# Reading the interface of a helical minibinder to a bacterial phosphatase

The starting design is a 94-residue minibinder that lays its second and third helices against the target, a phosphotyrosine protein phosphatase from Pseudomonadota. All structures and binding outcomes here come from computational prediction, and none has been measured.

Target sequence: MFAQQSVKRVLFICNQNRLRSPTAEQVFADYPGLEVASAGTNNDAENPLTGELVEWADMVVVMERQHKARLQRKFRTSLRGQYIICSDIPNDYRFMDPELVYLLTTRMARHLPKT

Starting binder sequence: SEERRRRYLERAREYAKRVKELAEEVGMAEEFEKMAERILEKFKEKYKKAQEEPGIPDKEVIRAFKRELRRMKRLIDYLEEFVEEKEEKRRRRQ

The predicted pose of the binder on its target:
């Protein structure tokens, strides 16, 4: 279920689930009305992406377009019309880097319900 | 069950304590202690919800607990690496 104005479960994805997607999970953890999680597309990621996690999500946020392509290729049977967006954030930041926090906050604002 | 849920809660408290100890050691106490406290509070909210809504499948409850614990463990791992970096630089300067 993903009405345009109703987002409940958000899954953040990058390659390794060590820097970008864990930062996103931390930043939005207390956002009203959301449940958040993060995972990585690589098999050796800290929390490897699974079909179950994809099915859990109402919205999927990838950091790069290649992550979207891998998601769609590897998890086609788990995708049932979830809202997929790309934040276009390169792998240039440490965990909880203030600039990364700023980018995540500003680029996600238009996709999340107003508080 | 209830015993398993209680074990996860105790682990969450232990992890939060560890974050505090590490954050103080590296001089980042205010930010990371606040993060750990928020994670622990969210864990406790999920714990309370599971007690109030017995219809939620146990598997779903435990999965939610594990997500919060993973967030806490990431803080621990990050801070431990930071401690090791500082100790190595100090040895090289001596």
């Amino acid at each position: 279920m993903f009405a345009q104005q109703s987002v409940k479960r958000v899954l953040f994805i990058c390659n390794q689930n060590r820097l970008r997607s864990p930062t996103a999970e931390q930043v939005f953890a207390d956002y009203p009305g959301l449940e958040v999680a993060s995972a990585g597309t690589n098999n050796d990621a800290e929390n490897p992406l699974t079909g179950e996690l994809v099915e859990w999500a109402d919205m999927v946020v990838v950091m790069e377009r290649q992550h979207k392509a891998r998601l769609q290729r590897k998890f086609r049977t788990s995708l049932r019309g979830q809202y997929i967006i790309c934040s276009d954030i390169p792998n240039d930041y440490r965990f909880m880097d203030p600039e990364l926090v700023y980018l995540l906050t500003t680029r996600m604002a238009r996709h999340l319900p107003k508080t | 069950s209830e015993e398993r849920r209680r074990r996860y809660l105790e682990r969450a408290r232990e992890y939060a304590k560890r974050v505090k100890e590490l954050a103080e050691e590296v001089g980042m106490a205010e930010e990371f202690e606040k993060m750990a406290e928020r994670i622990l509070e969210k864990f406790k909210e999920k714990y309370k919800k599971a007690q109030e809504e017995p219809g939620i499948p146990d598997k779903e409850v435990i999965r939610a607990f594990k997500r919060e614990l993973r967030r806490m463990k990431r803080l621990i791992d990050y801070l431990e690496e930071f401690v090791e970096e500082k100790e190595e630089k100090r040895r090289r300067r001596q």

Binder helix 2 meets target Gln26, Ala29, Asp30 and Glu35. Helix 3 stretches from target Glu52 and Trp56, past Glu25, to Arg94 and Phe95. Every substitution is in the binder, and each trial is compared with the baseline, the best design so far.

## Trial 1

Q: Binder Asp77 sits near another negative charge, target Glu46. What does p.Asp77Ala do?

A: It is predicted to be tolerated, and the baseline stays. Alanine makes no steady contact with the target, and the charge repulsion it removes probably costs little.

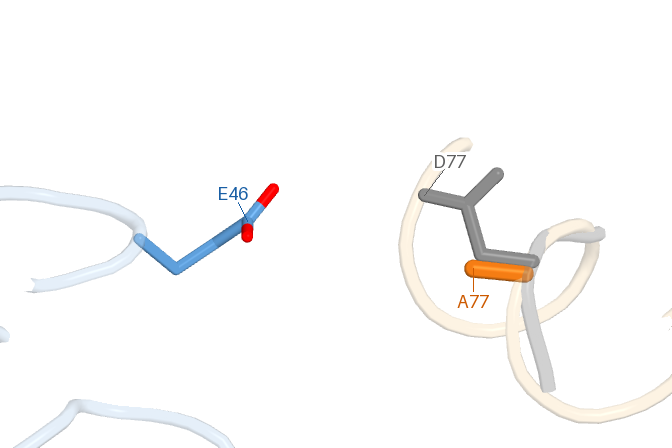
The site of p.Asp77Ala, with the old side chain in gray, the new one in orange and target Glu46 in blue. Only one of the repeated predictions is pictured each time, with dashes for its possible hydrogen bonds; a bond that most other predictions lack is treated as absent in the text.

## Trial 2

Q: Binder Met35 rests against target Gln26, and binder Arg67 against target Ala37 and Trp56. Binder Arg38 and Lys46 form salt bridges with target Asp30 and Glu35, respectively. How do p.Met35Leu, p.Arg38Lys, p.Lys46Thr and p.Arg67Ile fare together?

A: They are predicted to impair binding and are dropped. The binder can no longer be placed reliably. Losing the charge that pairs with target Glu35 may contribute, but no substitution is isolated.

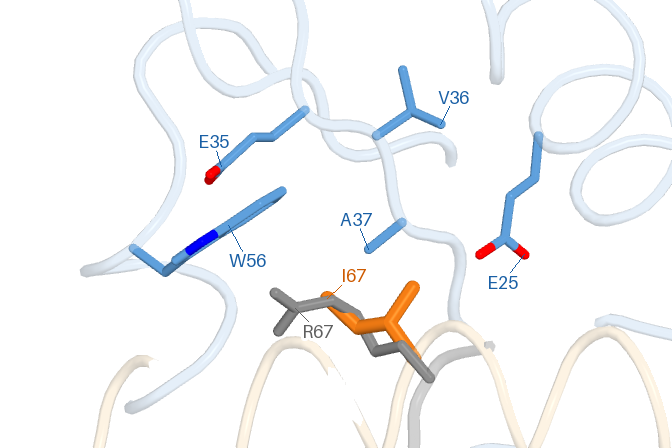
The p.Arg67Ile site with target Glu25, Glu35, Val36, Ala37 and Trp56.

## Trial 3

Q: The ring of binder Tyr78 lies against target Phe95. What follows from p.Tyr78Arg?

A: The substitution is predicted to be tolerated and is not kept. Arginine still contacts target Phe95 but brings a positive charge near target Arg94. Binder Arg74 now also reaches target Phe95, and binder Glu81 pairs with target Arg94, perhaps offsetting the repulsion.

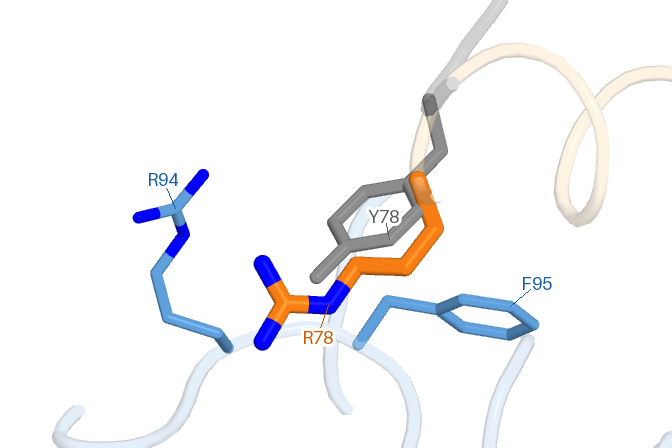
A view of p.Tyr78Arg beside target Arg94 and Phe95.

## Trial 4

Q: Binder Arg71, midway along helix 3, leans on target Glu25 and hydrogen-bonds to target Gln26. What is the effect of p.Arg71Ile?

A: It is predicted to be severely damaging and is discarded. No dependable bound arrangement emerges. A short, nonpolar side chain probably cannot replace arginine's reach, charge and hydrogen bonding on this polar patch.

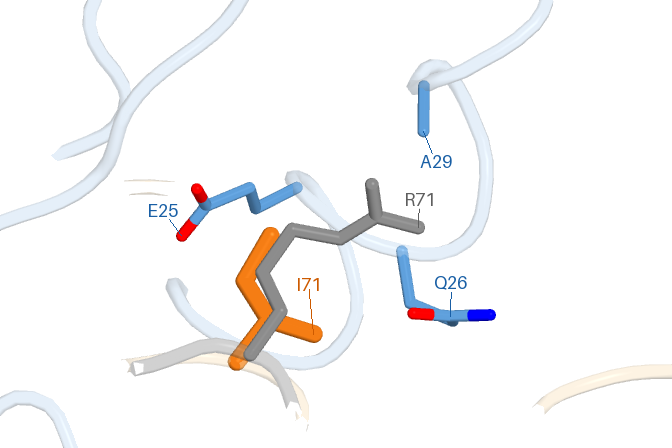
The p.Arg71Ile variant laid onto the baseline's pose, with target Glu25, Gln26 and Ala29.

## Trial 5

Q: On helix 2, binder Lys42 hydrogen-bonds to the backbone of target Ala29. How does p.Lys42His compare?

A: Predicted binding is essentially unchanged, so the baseline stands. Histidine touches target Ala29 and Asp30 and hydrogen-bonds to the latter, apparently an even trade.

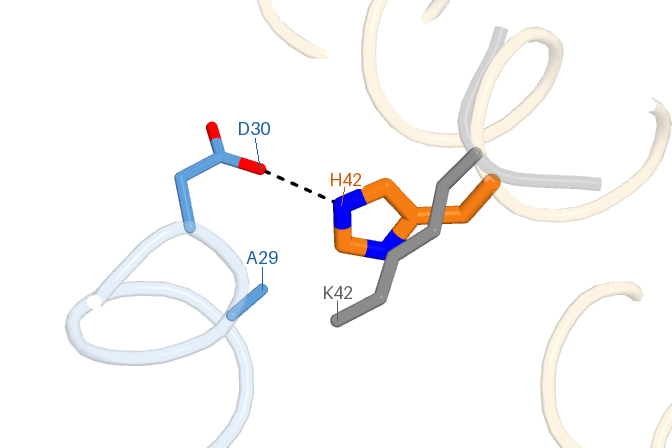
The p.Lys42His site with target Ala29 and Asp30.

## Trial 6

Q: What happens when p.Tyr78Val removes the binder ring that meets target Phe95?

A: Valine is predicted to be tolerated, though it is not adopted. It still touches target Phe95. Binder Phe82 settles against target Arg94, while binder Glu60 loses its salt bridge to target Arg9. An aromatic ring seems optional at binder position 78.

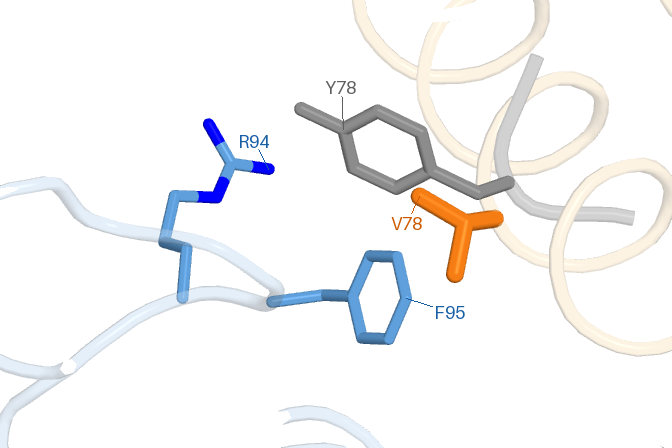
A close-up of p.Tyr78Val with target Arg94 and Phe95.

## Trial 7

Q: Binder Met35, Arg38, Lys42 and Leu75 contact target Gln26, Asp30, Ala29 and Phe95, respectively. What comes of combining p.Met35Asn, p.Arg38His, p.Lys42Leu and p.Leu75Met?

A: The set is predicted to impair binding greatly and is rejected. The binder's position becomes uncertain. Removing two positive charges near target Asp30 is a plausible cause, although the four effects cannot be separated.

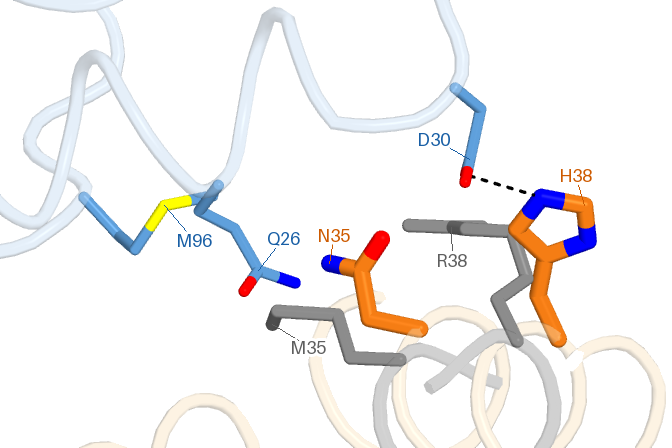
The p.Met35Asn and p.Arg38His sites with target Gln26, Asp30 and Met96.

## Trial 8

Q: With p.Asp77Gly, the binder side chain near target Glu46 disappears altogether. What is the result?

A: The change is predicted to be tolerated, leaving the baseline in place. Glycine has no lasting target contact, while binder Met35 gains one with target Met96. As with alanine, removing the charge appears to matter little.

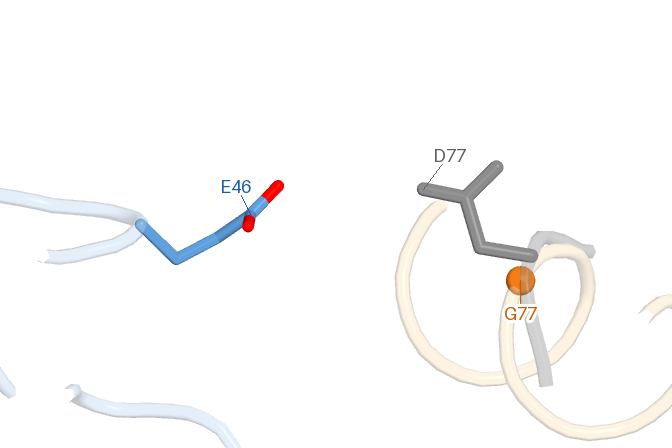
A view of p.Asp77Gly near target Glu46.

## Trial 9

Q: Binder Arg63 pairs with target Glu52, and binder Arg71 meets target Glu25 and Gln26. Binder Leu75 contacts target Phe95, while binder Phe82 grazes target Arg94. What do p.Arg63Ile, p.Arg71Leu, p.Leu75Phe and p.Phe82Trp do together?

A: They are predicted to be highly damaging and are dropped. The modelled complex is too uncertain to show contacts. Given trial 4, losing binder Arg71 could be enough, though the others may contribute.

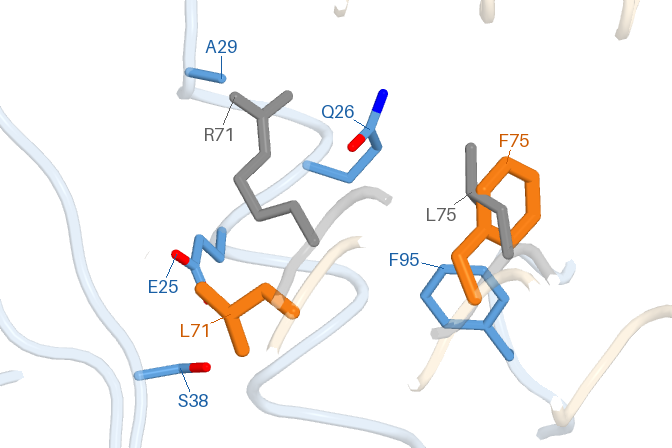
The p.Arg71Leu and p.Leu75Phe sites laid onto the baseline's pose, with target Glu25, Gln26 and Phe95.

## Trial 10

Q: Binder Met35 lies against target Gln26. How does p.Met35Thr fare alone?

A: It is predicted to impair binding, so methionine stays. The variant has no reliable placement. Threonine is shorter and less suited to a helix, so reach or helix stability may suffer. Trials 2 and 7 also replace this methionine, consistent with a preference for it.

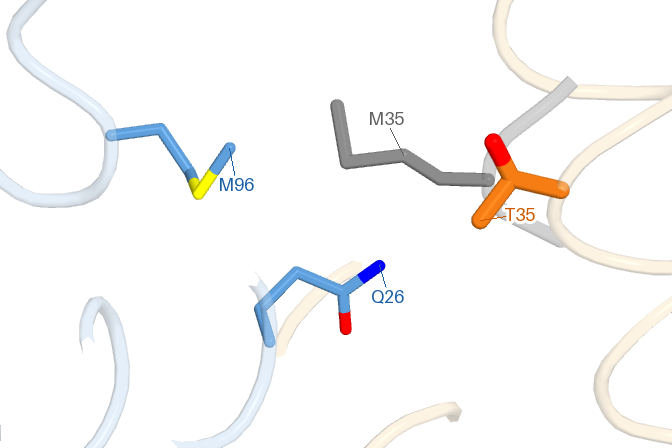
The p.Met35Thr site with target Gln26 and Met96.

## Trial 11

Q: Binder Arg63, Arg70 and Arg71 touch target Glu52, Asn47 and the Glu25–Gln26 pair, respectively. Binder Arg74 contacts target Asn17, Pro22, Glu25 and Ser38. What follows from p.Arg63Lys, p.Arg70Gln, p.Arg71Ile and p.Arg74Tyr?

A: The combination is predicted to impair binding sharply and is not kept. No clear binding mode remains. Since p.Arg71Ile is severely damaging alone, this says little about the other three.

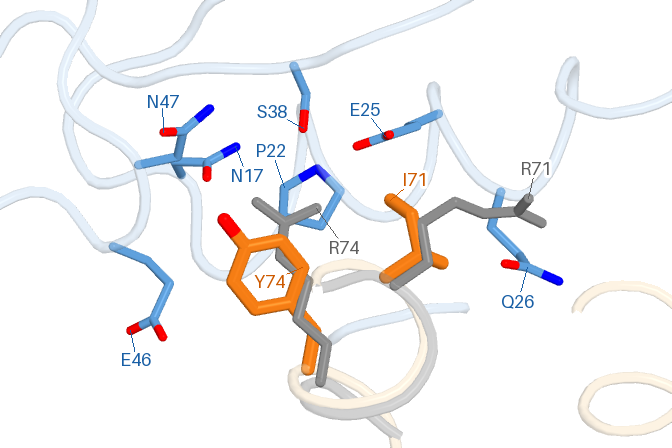
The p.Arg74Tyr and p.Arg71Ile sites laid onto the baseline's pose, with target Asn17, Pro22, Glu25 and Gln26.

## Trial 12

Q: Binder Arg63 forms a salt bridge with target Glu52, and binder Arg67 lies across target Ala37 and Trp56. How do p.Arg63Phe and p.Arg67Lys compare?

A: The pair is predicted to be advantageous and enters the baseline. Binder Phe63 nestles against target Leu53 and Trp56, while binder Lys67 touches target Ala37 and pairs with target Glu35. Matching a ring to a hydrophobic patch and a positive charge to an acid could both help, and neither is tested alone.

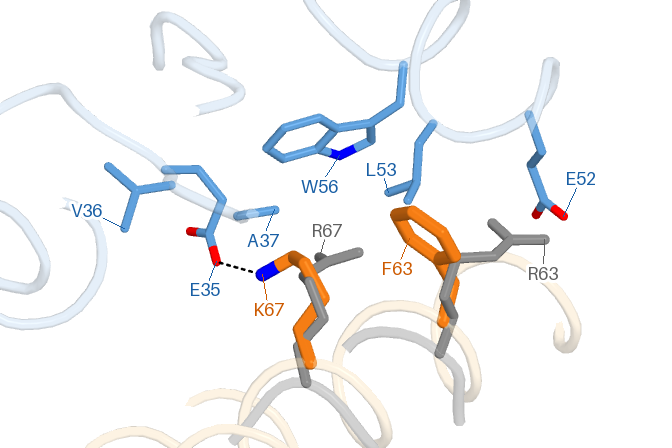
The p.Arg67Lys and p.Arg63Phe sites with target Glu35, Ala37, Glu52, Leu53 and Trp56.

## Trial 13

Q: Binder Lys49, on helix 2, has no steady partner on the target. What does p.Lys49Glu do?

A: It is predicted to improve binding and is carried forward. Glutamate rests against target Met1, which may help hold the target's amino terminus alongside the binder.

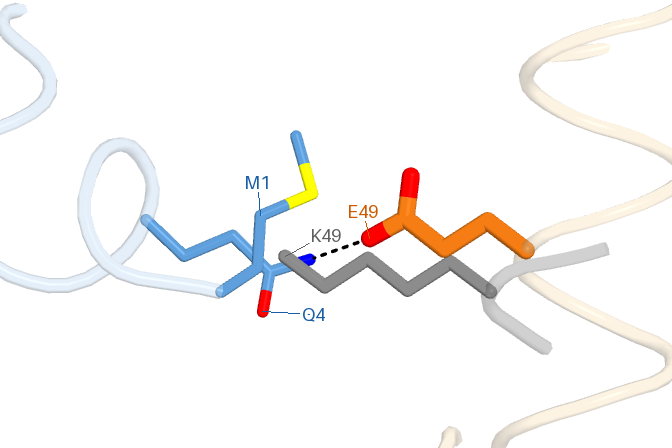
A close-up of p.Lys49Glu with target Met1 and Gln4.

## Trial 14

Q: Binder Lys42 still hydrogen-bonds to the backbone of target Ala29. What is the effect of p.Lys42Arg?

A: Arginine is predicted to be advantageous and joins the baseline. It forms a salt bridge with target Asp30, and binder Ala50 meets target Phe2. Binder Arg71 trades its hydrogen bond to target Gln26 for a salt bridge with target Glu25 and a hydrogen bond to the target Val36 backbone. Binder Glu81 loses a salt bridge with target Arg18. Arginine's broad, charged tip may suit target Asp30 better than lysine or histidine does.

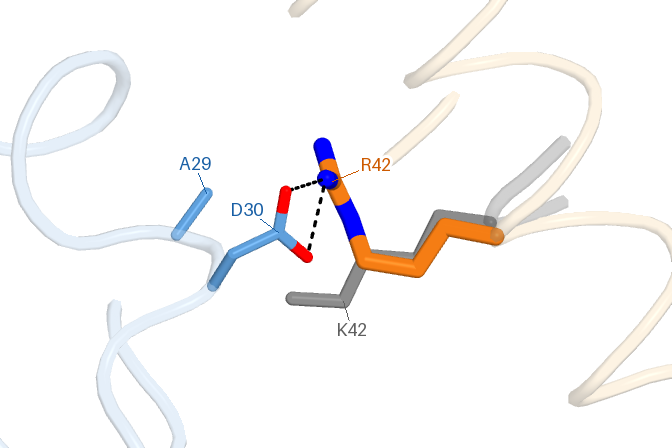
The p.Lys42Arg site with target Ala29 and Asp30.

## Trial 15

Q: Binder Arg74 hydrogen-bonds to target Asn17 and Ser38, touches target Pro22 and pairs with target Glu25. Binder Tyr78 meets target Phe95, binder Phe82 brushes target Arg94, and binder Met28 has no steady target contact. What comes of p.Met28Lys, p.Arg74His, p.Tyr78Phe and p.Phe82Val?

A: Together they are predicted to improve binding, and all are kept. Binder His74 fits among target Asn17, Pro22, Glu46 and Phe95, and binder Phe78 lies against target Arg94 and Phe95. Binder Lys28 and Val82 make little or no contact. Binder Arg71 gains a hydrogen bond from its backbone to target Gln26, and binder Glu81 pairs with target Arg94. Closer ring packing around target Phe95 may explain the gain, but no single substitution can be credited.

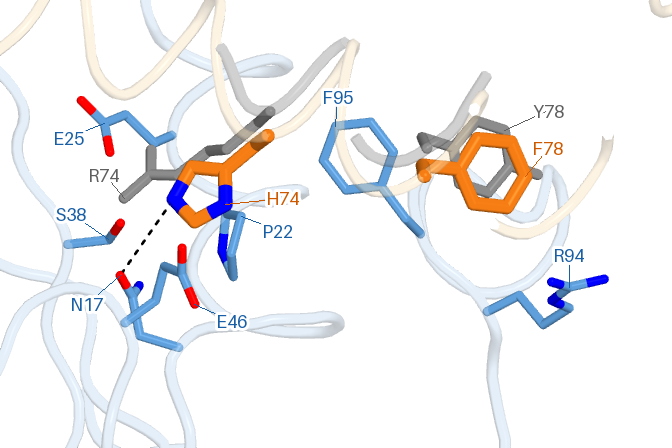
The p.Arg74His and p.Tyr78Phe sites with target Asn17, Pro22, Glu46, Arg94 and Phe95.

## Trial 16

Q: Binder Arg93, near the end of helix 3, makes no consistent target contact. How does p.Arg93Gly fare?

A: It is predicted to be tolerated, and the baseline is unchanged. Glycine finds no partner either, so this position probably lies too far from the interface to matter.

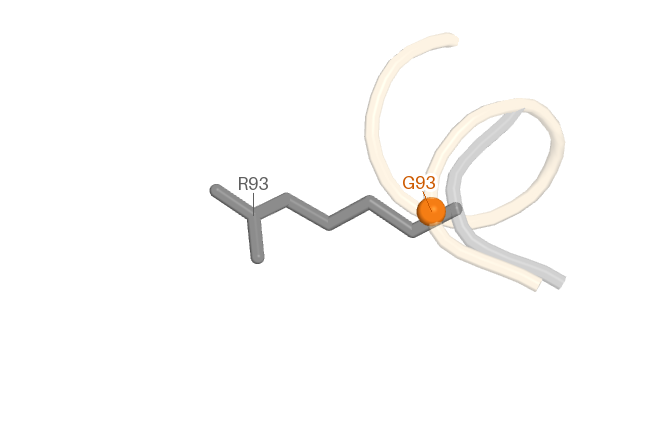
A view of p.Arg93Gly, with no target residue close enough to draw.

## Trial 17

Q: Binder Arg42 pairs with target Asp30, and binder Ala64 sits against target Phe2. What do p.Arg42Lys and p.Ala64Val do?

A: They are predicted to be damaging and are discarded. Lysine keeps the salt bridge and hydrogen-bonds to the target Ala29 backbone, but valine only skims target Glu35. Binder Lys46 loses target Phe2 and Glu35, and binder Met35 loses target Gln26, although binder Arg71 gains a hydrogen bond there. Valine may crowd target Phe2, and lysine reverses trial 14, so either could be responsible.

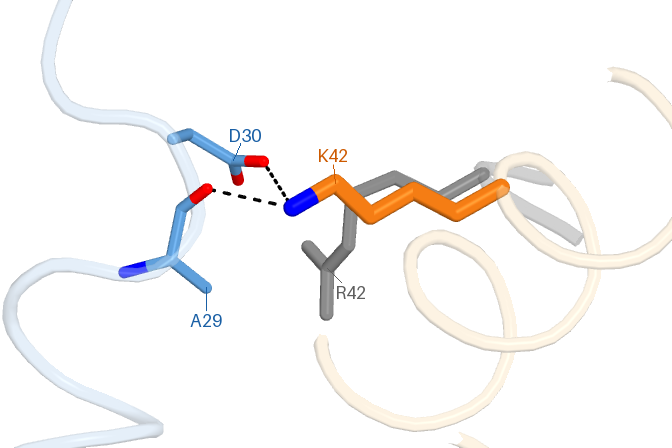
The p.Arg42Lys site with target Ala29 and Asp30.

## The resulting design and the target's preferences

The best design comes from trial 15 and is predicted to bind far better than the start. It carries p.Met28Lys, p.Lys42Arg, p.Lys49Glu, p.Arg63Phe, p.Arg67Lys, p.Arg74His, p.Tyr78Phe and p.Phe82Val.

Final binder sequence: SEERRRRYLERAREYAKRVKELAEEVGKAEEFEKMAERILERFKEKYKEAQEEPGIPDKEVIFAFKKELRRMKHLIDFLEEVVEEKEEKRRRRQ

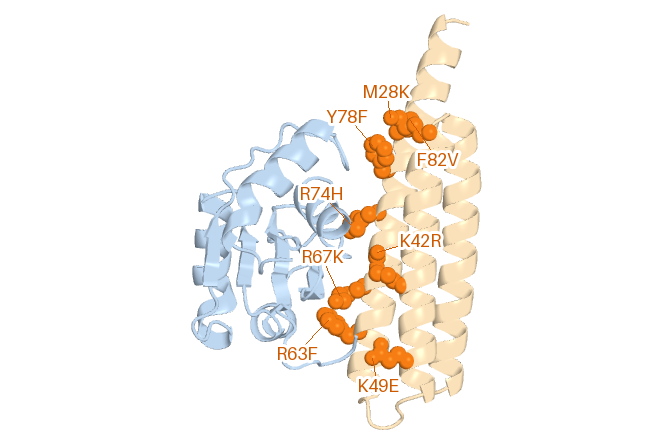
The whole final complex, with the target pale blue, the binder pale orange and side chains that differ from the start as orange spheres.

The predictions favor positive side chains facing the target's acids: binder Arg71 at target Glu25, binder Arg38 and Arg42 at target Asp30, and binder Lys46 and Lys67 at target Glu35. They also favor binder Met35 against target Gln26 and Met96, and binder Glu49 at target Met1 and Phe2.

Rings appear to suit the hydrophobic patches, with binder Phe63 at target Leu53 and Trp56, and binder His74 and Phe78 around target Phe95, although this evidence comes from combined substitutions. Binder positions 77, 78 and 93 tolerate the single substitutions tried.

Above all, the predictions argue against a nonpolar replacement for binder Arg71. They also disfavor shortening binder Met35 and, less certainly, enlarging binder Ala64 or removing the positive charges that face target Asp30.